An aspartate on a loop of the target sat at the centre of this site, where a heavy-chain asparagine, arginine and tyrosine converged on it. The target was dimethyladenosine transferase from Blastocystis sp. subtype 4, possibly just one domain, and the binder was an antibody Fv. All structures and binding effects here were computed, so however plausible, they remain predictions.

Target sequence: MIRLCFQRKNKTLAAIFKNKNVIEMLEENYQTFCSLNNKVPEDHDLKALVISVLEETGFADSRASKMSIEDFLTLLNAFLSKDIHFA

Starting Fv, numbered sequentially along each chain: VH: QVQLVQSGGGLVQPGGSLRVSCAASGFTFTNKNIDWVRQAPGKGFEWVGRSKETTTRVTTEYAASVRGRFTISRHTSEDLLYLELNTVKTEDTAVYFCARRQYGFDPEPDEAIPKEIWGQGTMVTVSS VL: DIQMTQSPSSVSASVGDRVIITCRASQGIDDYLAWYQQKPGRAPRLLIYDSAYLSSGVPSRFSGRGSGTEFTLTINSLQPEDFATYYCQQDYTESLTFGGGTKVEIK

Modelled complex:
Amino acid sequence: MIRLCFQRKNKTLAAIFKNKNVIEMLEENYQTFCSLNNKVPEDHDLKALVISVLEETGFADSRASKMSIEDFLTLLNAFLSKDIHFA
Amino acid sequence: QVQLVQSGGGLVQPGGSLRVSCAASGFTFTNKNIDWVRQAPGKGFEWVGRSKETTTRVTTEYAASVRGRFTISRHTSEDLLYLELNTVKTEDTAVYFCARRQYGFDPEPDEAIPKEIWGQGTMVTVSS
Amino acid sequence: DIQMTQSPSSVSASVGDRVIITCRASQGIDDYLAWYQQKPGRAPRLLIYDSAYLSSGVPSRFSGRGSGTEFTLTINSLQPEDFATYYCQQDYTESLTFGGGTKVEIK
């Protein structure tokens, strides 16, 4: 997650995570997670889910260069609670 | 309708104080950054400051020209933001705007792009 | 702070003309450059963000380009509603800065 947020460290997280290539990578990770855990993938709009996490936490407007370690952990936990994985 | 509605402002003497307010209508300030920007008559724009909010904290940033004299206060439960102008100078004379600025990304075709929202502006005149 | 130098300060043009406005940053700002349109007595309207992307509802006759320190706003085929003042604005630092503006007037 952190490496992704620092690709364009002065862009907002909304700008980074709404990128088509980022969303495709996160969808691939979700499918892999489901396969490895014998879980049937749910029908979802991953982009809408990612946007909702960023808006609900307020990190949509944040820049990685201005975020603390606590901020990153809070955001990571919010993503993981929605089964959004970065590995 | 999503908008920012401003109020307050007016005439103030040098060294005095004045408050400008910014209210959200049709959306909430919860977990959103809001900027203050001013425009002196016949001039360009100057960033004044920003109220930032995440689930972890609320913080405020100020331009050097106003730091120590202006205060931004956020009342999120009421969707209100205040800019308090203290120890004002004649160079603080301007129209003051609050804004919910858009942060960019690479949209897909036919993708709805979030609209940037600006208040209508509030005139502050600093004169003897 | 990053200084934004905008040119020209004004331009007289006719409907249908192509108008080009230039903005220069005092240091590299990647593509963190926005263009705004403002009409008298109104709040500014975002036209272009991240140097080249059109904001919602902005006509395709507006285009932006550039990165680093040099940026341009182009209005292809100027329309009557395009007579306004245009500002560039950098968003590379937390302390935002704006160009001095370009007034586009009818000839």
């Amino acid at each position: 997650m952190i490496r992704l947020c620092f690709q364009r460290k002065n862009k907002t997280l909304a700008a980074i995570f709404k990128n088509k290539n980022v969303i495709e990578m996160l969808e691939e990770n979700y499918q892999t997670f489901c396969s490895l855990n014998n879980k049937v993938p749910e029908d979802h709009d991953l982009k809408a889910l990612v946007i909702s996490v960023l808006e609900e936490t307020g990190f949509a407007d944040s820049r990685a260069s201005k975020m603390s370690i606590e901020d990153f952990l809070t955001l990571l936990n919010a993503f993981l609670s929605k089964d959004i994985h970065f590995a | 309708q999503v908008q920012l509605v401003q109020s307050g402002g007016g005439l103030v003497q040098p060294g005095g104080s004045l408050r400008v307010s910014c209210a959200a209508s049709g959306f909430t300030f919860t977990n959103k950054n809001i900027d203050w920007v001013r425009q002196a008559p016949g001039k360009g724009f100057e960033w004044v400051g920003r109220s930032k909010e995440t689930t972890t904290r609320v913080t405020t940033e100020y331009a050097a020209s106003v730091r120590g004299r202006f205060t931004i206060s956020r009342h999120t439960s009421e969707d209100l933001l205040y800019l308090e102008l203290n120890t004002v100078k004649t160079e603080d004379t301007a129209v003051y705007f609050c804004a919910r600025r858009q942060y960019g990304f690479d949209p897909e075709p036919d993708e709805a792009i979030p609209k940037e929202i600006w208040g209508q502006g509030t005139m502050v005149t600093v004169s003897s | 702070d990053i200084q934004m130098t905008q040119s020209p300060s004004s331009v007289s043009a006719s409907v249908g003309d192509r108008v080009i406005i230039t903005c220069r940053a005092s240091q590299g700002i990647d593509d963190y450059l926005a263009w705004y349109q403002q009409k008298p007595g109104r709040a500014p309207r975002l036209l272009i963000y991240d140097s080249a992307y059109l904001s919602s509802g902005v006509p395709s006759r507006f285009s932006g380009r550039g990165s680093g320190t040099e940026f341009t706003l182009t209005i292809n085929s100027l329309q009557p509603e395009d007579f306004a003042t245009y500002y560039c604005q950098q968003d590379y630092t937390e302390s935002l800065t704006f160009g001095g503006g370009t007034k586009v007037e009818i000839k």

That aspartate was the target's Asp61. At the start, heavy-chain CDR-H2 lay against target residues 57 to 59 and the helix carrying Asp71, while light-chain carboxylates faced the target's Arg8, Lys11 and Arg63.

Trial 1 combined heavy-chain T56V + light-chain D91S. The threonine had hydrogen-bonded to target Asp71 and touched Thr74, and the aspartate had formed a salt bridge with target Arg63. Predicted affinity rose, and both replacements were kept. The valine nestled against the target's Phe59, Glu70 and Thr74, while the serine retained a backbone hydrogen bond to Arg63. Nonpolar packing may have outweighed the lost polar contacts, though neither replacement was tested alone.

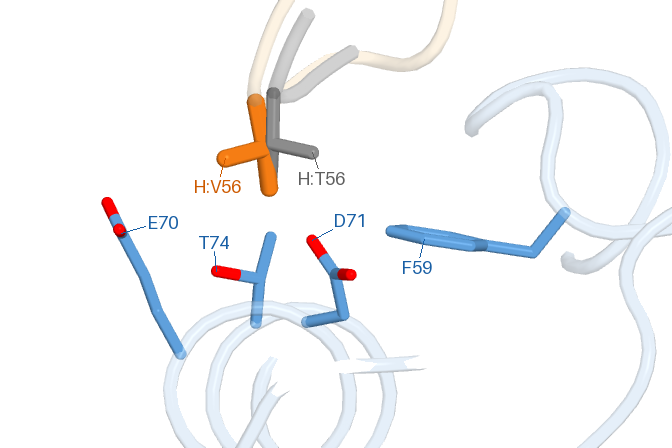
Heavy-chain T56V beside target Phe59, Glu70, Asp71 and Thr74, with the old side chain gray, the new one orange and the target's residues blue. Here and below, any dashes link polar atoms that lie close in one sampled model; the text goes by what most predictions agree on, which may be fewer bonds.

Trial 2 introduced heavy-chain K52R + F105Y + D110N + A112I. Only the phenylalanine had reached the target, grazing Lys18 and Ile51. Predicted binding was improved, and all four were carried forward. Heavy-chain Arg52 hydrogen-bonded to the backbone of target Asp61. In CDR-H3, Tyr105 bonded to target Asp45 and lay against Lys47 and Ala48, Asn110 made a backbone hydrogen bond to target Lys47, and Ile112 rested on target Lys18, Lys47 and Ile51. Putting idle positions to work probably explained the shared gain.

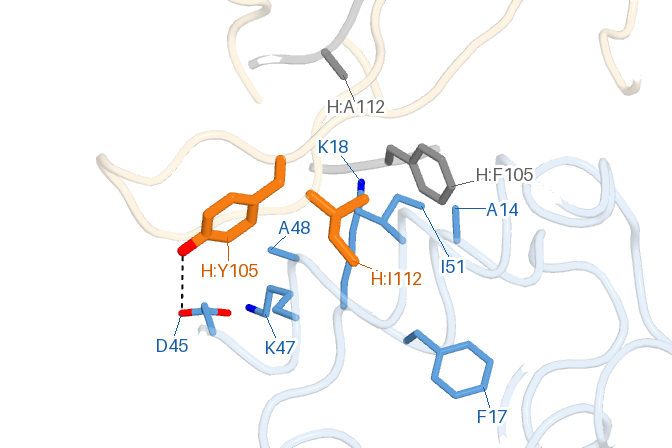
Heavy-chain F105Y + A112I near target Lys18, Asp45, Lys47, Ala48 and Ile51, with the old binder laid onto the new pose.

Trial 3 shortened two glutamates, with heavy-chain E53D + light-chain E94D. The first had just brushed target Gly58, and the second had leaned on target Lys66. This design ranked lower and was set aside. Light-chain Asp94 actually gained salt bridges to target Arg63 and Lys66, and heavy-chain Asp53 remained marginal, so the local contacts did not explain the drop. Farther away, heavy-chain Tyr103 lost its packing on target Ala14 and Ile51, which may have mattered more.

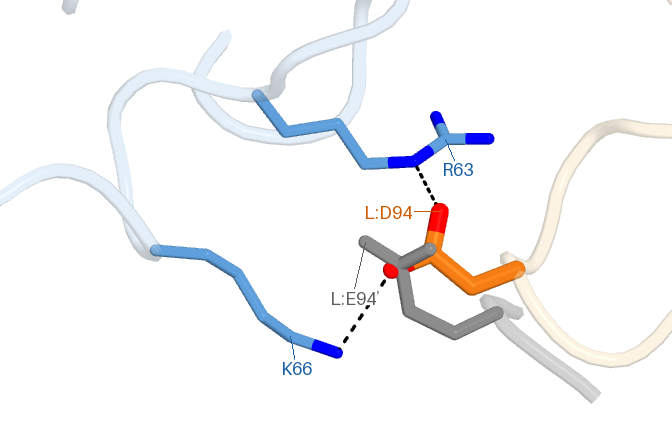
Light-chain E94D with target Arg63 and Lys66.

Trial 4 tested heavy-chain Y103Q + I112M. The tyrosine had spanned the target's Ala14, Ile51, Ala60 and Asp61, hydrogen-bonding to Asp61 and, through backbone, to Glu55. The isoleucine had covered target Lys18, Lys47 and Ile51. The pair was predicted to be harmful. The glutamine touched only target Asp61, and the methionine found no steady contact. Flexible side chains apparently filled these surfaces less well than a ring and a branched hydrocarbon.

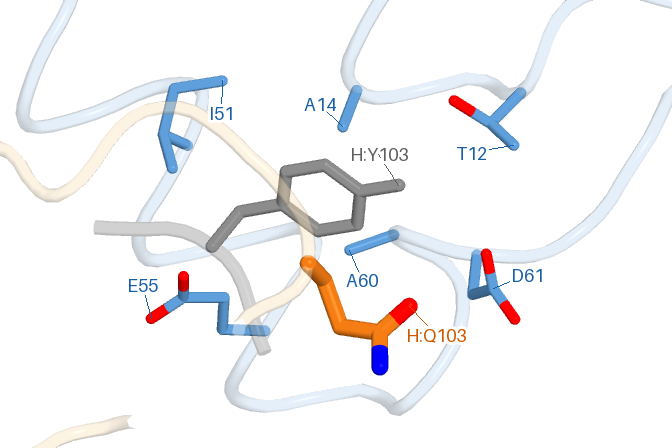
Heavy-chain Y103Q among target Ala14, Ile51, Glu55, Ala60 and Asp61.

Trial 5 paired heavy-chain N31I + Y103G. The asparagine had hydrogen-bonded to the backbone of target Glu56 and touched Thr57, and the tyrosine still lay between target Ile51 and Asp61. Predicted affinity fell sharply. The isoleucine lost touch with the target, and the glycine offered only backbone hydrogen bonds, to target Thr12 and Asp61. Removing both a polar anchor and the ring's broad packing was the likely cost.

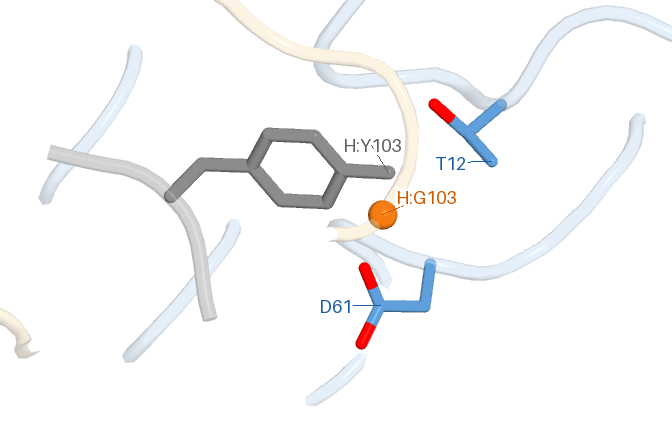
Heavy-chain Y103G with target Thr12 and Asp61, the old binder laid onto the new pose.

Trial 6 made heavy-chain T55S + V56D. The threonine had rested on target Thr57, backbone bonded to backbone, and the valine on target Phe59, Glu70 and Thr74. These replacements were predicted to destabilize the complex greatly. The serine kept the backbone bond but lost the packing. The aspartate hydrogen-bonded to target Thr74, yet left Phe59 and sat close to Asp71, where like charges probably repelled.

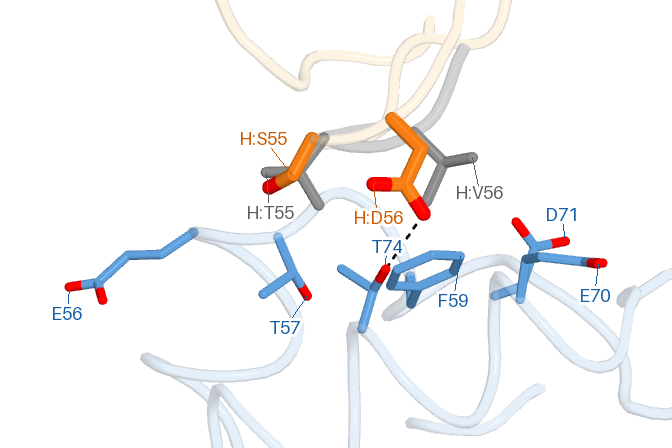
Heavy-chain T55S + V56D near target Thr57, Phe59, Glu70, Asp71 and Thr74.

Trial 7 brought heavy-chain T54V + Y105W + N110K + light-chain Y92W. In that order, the old residues had touched target Gly58 and Phe59, the patch around Asp45, Lys47, and both Asn10 and Arg63. The design ranked far lower. The valine and both tryptophans packed much as their predecessors had, but the hydrogen bonds to target Asp45, Lys47 and Asn10 disappeared. The new lysine hardly reached target Lys47, perhaps held off by like charge. Blame could not be pinned on one replacement.

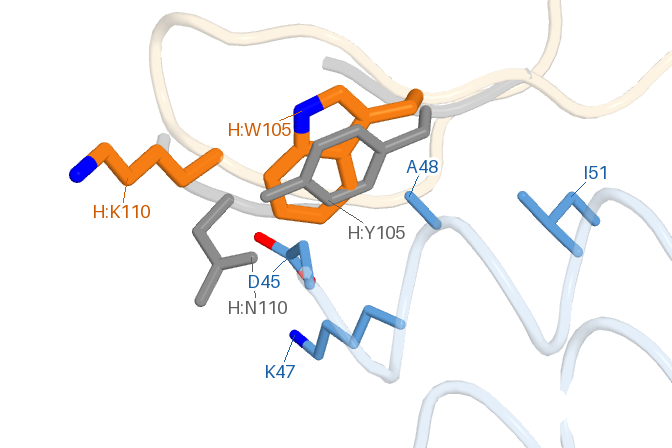
Heavy-chain Y105W + N110K beside target Asp45, Lys47, Ala48 and Ile51.

Trial 8 involved heavy-chain T55R + R57E + Y105R + light-chain D31W. The threonine had lain on target Thr57 and the tyrosine beside target Asp45. The arginine had formed salt bridges with target Glu70 and Asp71, and the aspartate with target Lys11. Predicted binding was greatly reduced. Heavy-chain Arg55 kept its backbone bond, but Glu57 now confronted target Asp71, and heavy-chain Arg105 left its patch for a backbone bond to target Lys18. The tryptophan merely leaned on target Lys11. Broken charge pairing was a likely contributor.

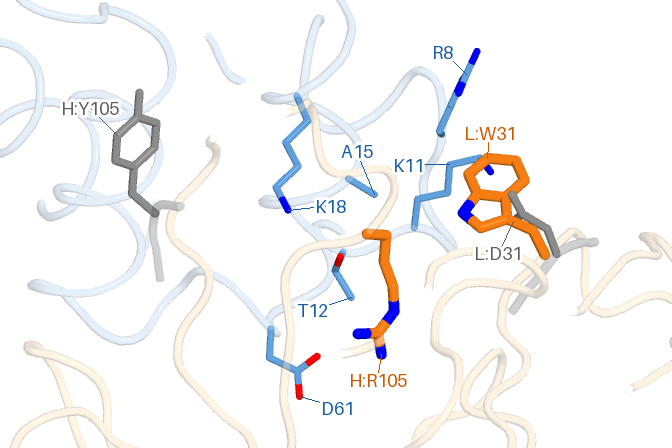
Heavy-chain Y105R + light-chain D31W near target Arg8, Lys11, Lys18 and Asp61, with the old binder laid onto the new pose.

Trial 9 tried light-chain Y32D + E94D. The tyrosine had packed against target Asn10 and Lys11 and hydrogen-bonded to their backbone, while the glutamate had touched target Lys66. The pair was predicted to be helpful, and this became the best design so far. Light-chain Asp32 formed a salt bridge with target Lys11, as did neighbouring light-chain Asp30, and the new aspartate at 94 bridged target Arg63 and Lys66. Carboxylates seemed to suit this basic surface. Since E94D had also appeared in trial 3, its companion replacement evidently mattered.

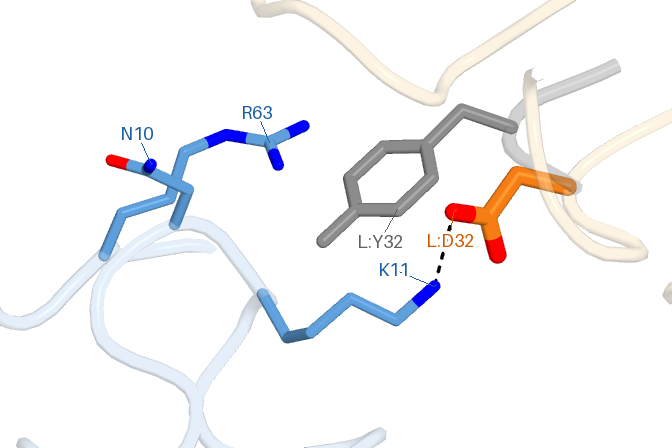
Light-chain Y32D with target Asn10, Lys11 and Arg63.

Trial 10 was heavy-chain R52Y + light-chain D94Q. The arginine had bonded to the backbone of target Asp61, and the aspartate had paired with target Arg63 and Lys66. Predicted affinity fell. Both new side chains only skimmed those partners. Glutamine cannot form salt bridges, and the tyrosine did not reproduce the hydrogen bond, so either loss could have counted.

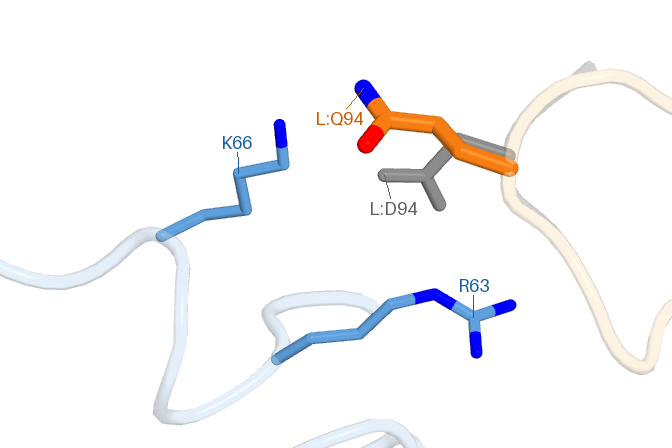
Light-chain D94Q facing target Arg63 and Lys66.

Trial 11 examined heavy-chain T54N + V58T. The threonine had sat against target Gly58 and Phe59, whereas the valine had no lasting contact. Predicted binding was essentially unchanged, and the best design so far stayed in place. The asparagine covered the same target residues and the new threonine remained out of contact, so the interface had little reason to respond.

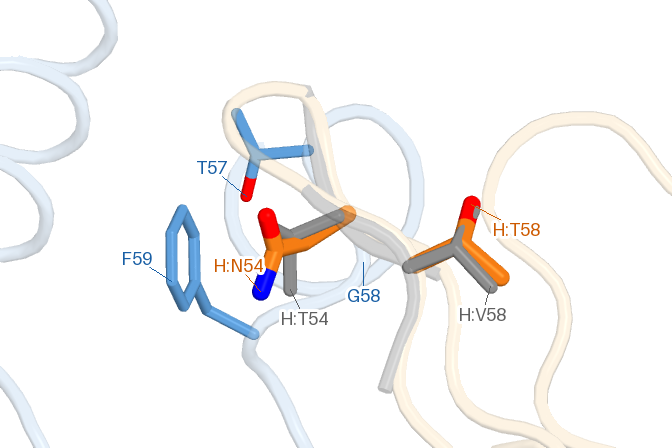
Heavy-chain T54N + V58T near target Thr57, Gly58 and Phe59.

Trial 12 used heavy-chain T54N + Q102Y, replacing the threonine on target Gly58 and Phe59 and a glutamine that had rested on target Glu55. The combination was predicted to be harmless, but offered no gain and was not kept. The asparagine again preserved the packing, while the tyrosine scarcely met target Glu55, suggesting that this contact contributed little.

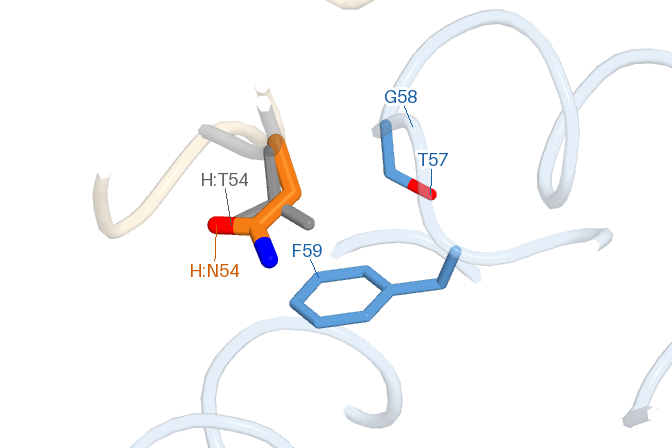
Heavy-chain T54N beside target Thr57, Gly58 and Phe59.

Trial 13 joined heavy-chain T55H + light-chain D94W. The threonine had held target Thr57 through backbone and packing, and the aspartate had engaged target Arg63 and Lys66. The result ranked far lower. The histidine preserved both kinds of contact, but the tryptophan barely reached either basic residue. The lost salt bridges were the visible explanation, although a cost from the bulkier histidine could not be excluded.

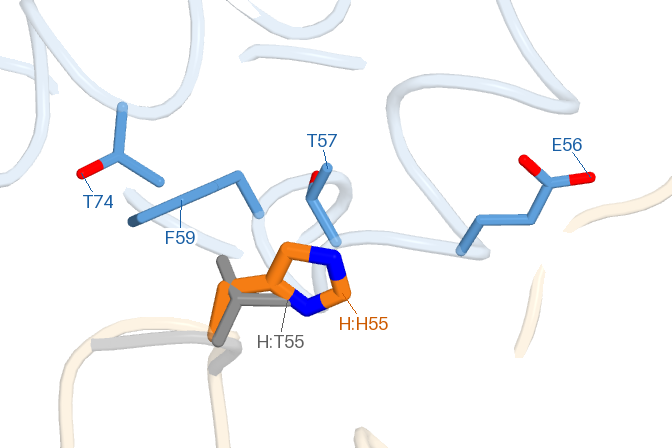
Heavy-chain T55H near target Glu56, Thr57, Phe59 and Thr74.

Trial 14 made heavy-chain N33E + light-chain S91A. The asparagine had lightly touched target Gly58 and Asp61, and the serine had made a backbone hydrogen bond to target Arg63. Predicted affinity fell steeply. The alanine kept that bond, but the glutamate brought negative charge close to target Asp61, and heavy-chain Tyr103 lost its hold on target Ile51 and Glu55. Repulsion at the centre plausibly unsettled CDR-H3.

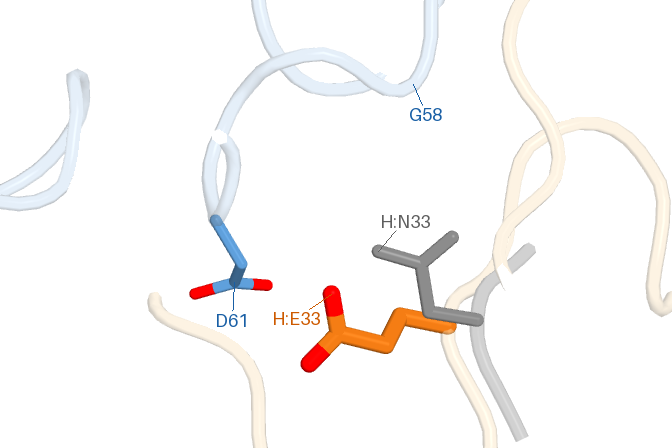
Heavy-chain N33E with target Gly58 and Asp61.

Trial 15 combined heavy-chain Q102N + Y105F + light-chain D32S + Y92Q. The old residues had contacted target Glu55, the Asp45 patch, Lys11 and Arg63, respectively. The design ranked about level and was not adopted. The phenylalanine kept the packing without the bond to target Asp45, and the serine gave up the salt bridge to target Lys11. New hydrogen bonds, from heavy-chain Asn102 to target Glu55 and light-chain Gln92 to target Lys11, may have compensated.

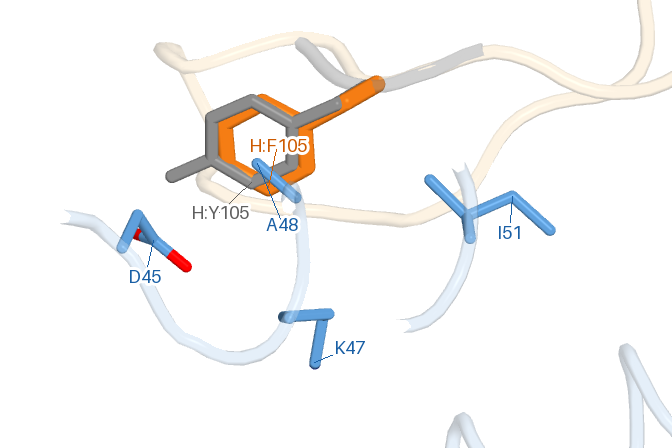
Heavy-chain Y105F against target Asp45, Lys47, Ala48 and Ile51.

The best design overall was therefore that of trial 9, carrying heavy-chain K52R + T56V + F105Y + D110N + A112I and light-chain Y32D + D91S + E94D. It ranked far higher than the start, with a confidently predicted interface.

Final sequence: VH: QVQLVQSGGGLVQPGGSLRVSCAASGFTFTNKNIDWVRQAPGKGFEWVGRSRETTVRVTTEYAASVRGRFTISRHTSEDLLYLELNTVKTEDTAVYFCARRQYGYDPEPNEIIPKEIWGQGTMVTVSS VL: DIQMTQSPSSVSASVGDRVIITCRASQGIDDDLAWYQQKPGRAPRLLIYDSAYLSSGVPSRFSGRGSGTEFTLTINSLQPEDFATYYCQQSYTDSLTFGGGTKVEIK

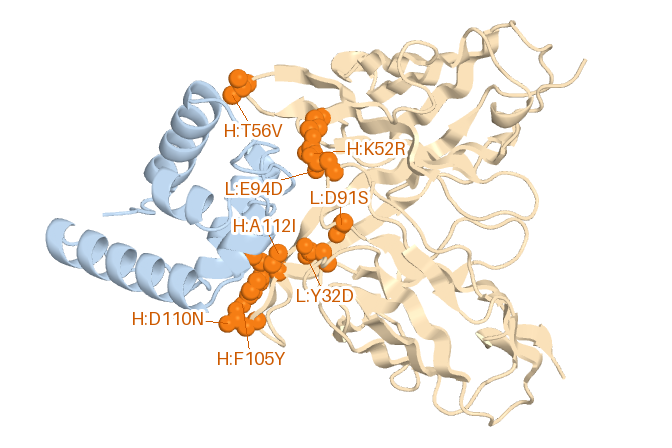
The whole final complex, with the target pale blue, the binder pale orange and side chains that differ from the start as orange spheres.

So what did this target want? Although replacements were always tested in groups, the predictions favored a consistent pattern. On the heavy chain, they favored Tyr103 stretching from target Ile51 to Asp61, a tyrosine or phenylalanine at 105 over target Lys47 and Ala48, and a branched hydrophobe at 112. Heavy-chain CDR-H2 did best with threonine at 55, valine at 56 against target Phe59, and arginines at 52 and 57 for the target's Asp61 backbone and its Glu70 and Asp71. On the light chain, the predictions favored carboxylates near target Lys11 and an aspartate at 94 between target Arg63 and Lys66.

Heavy-chain positions 54, 58 and 102 appeared tolerant of the replacements tried. The predictions argued against negative charge beside the target's Asp61 or Asp71, against removing the ring at heavy-chain 103, and against trading the light-chain salt bridges at 94 for a neutral or bulky side chain.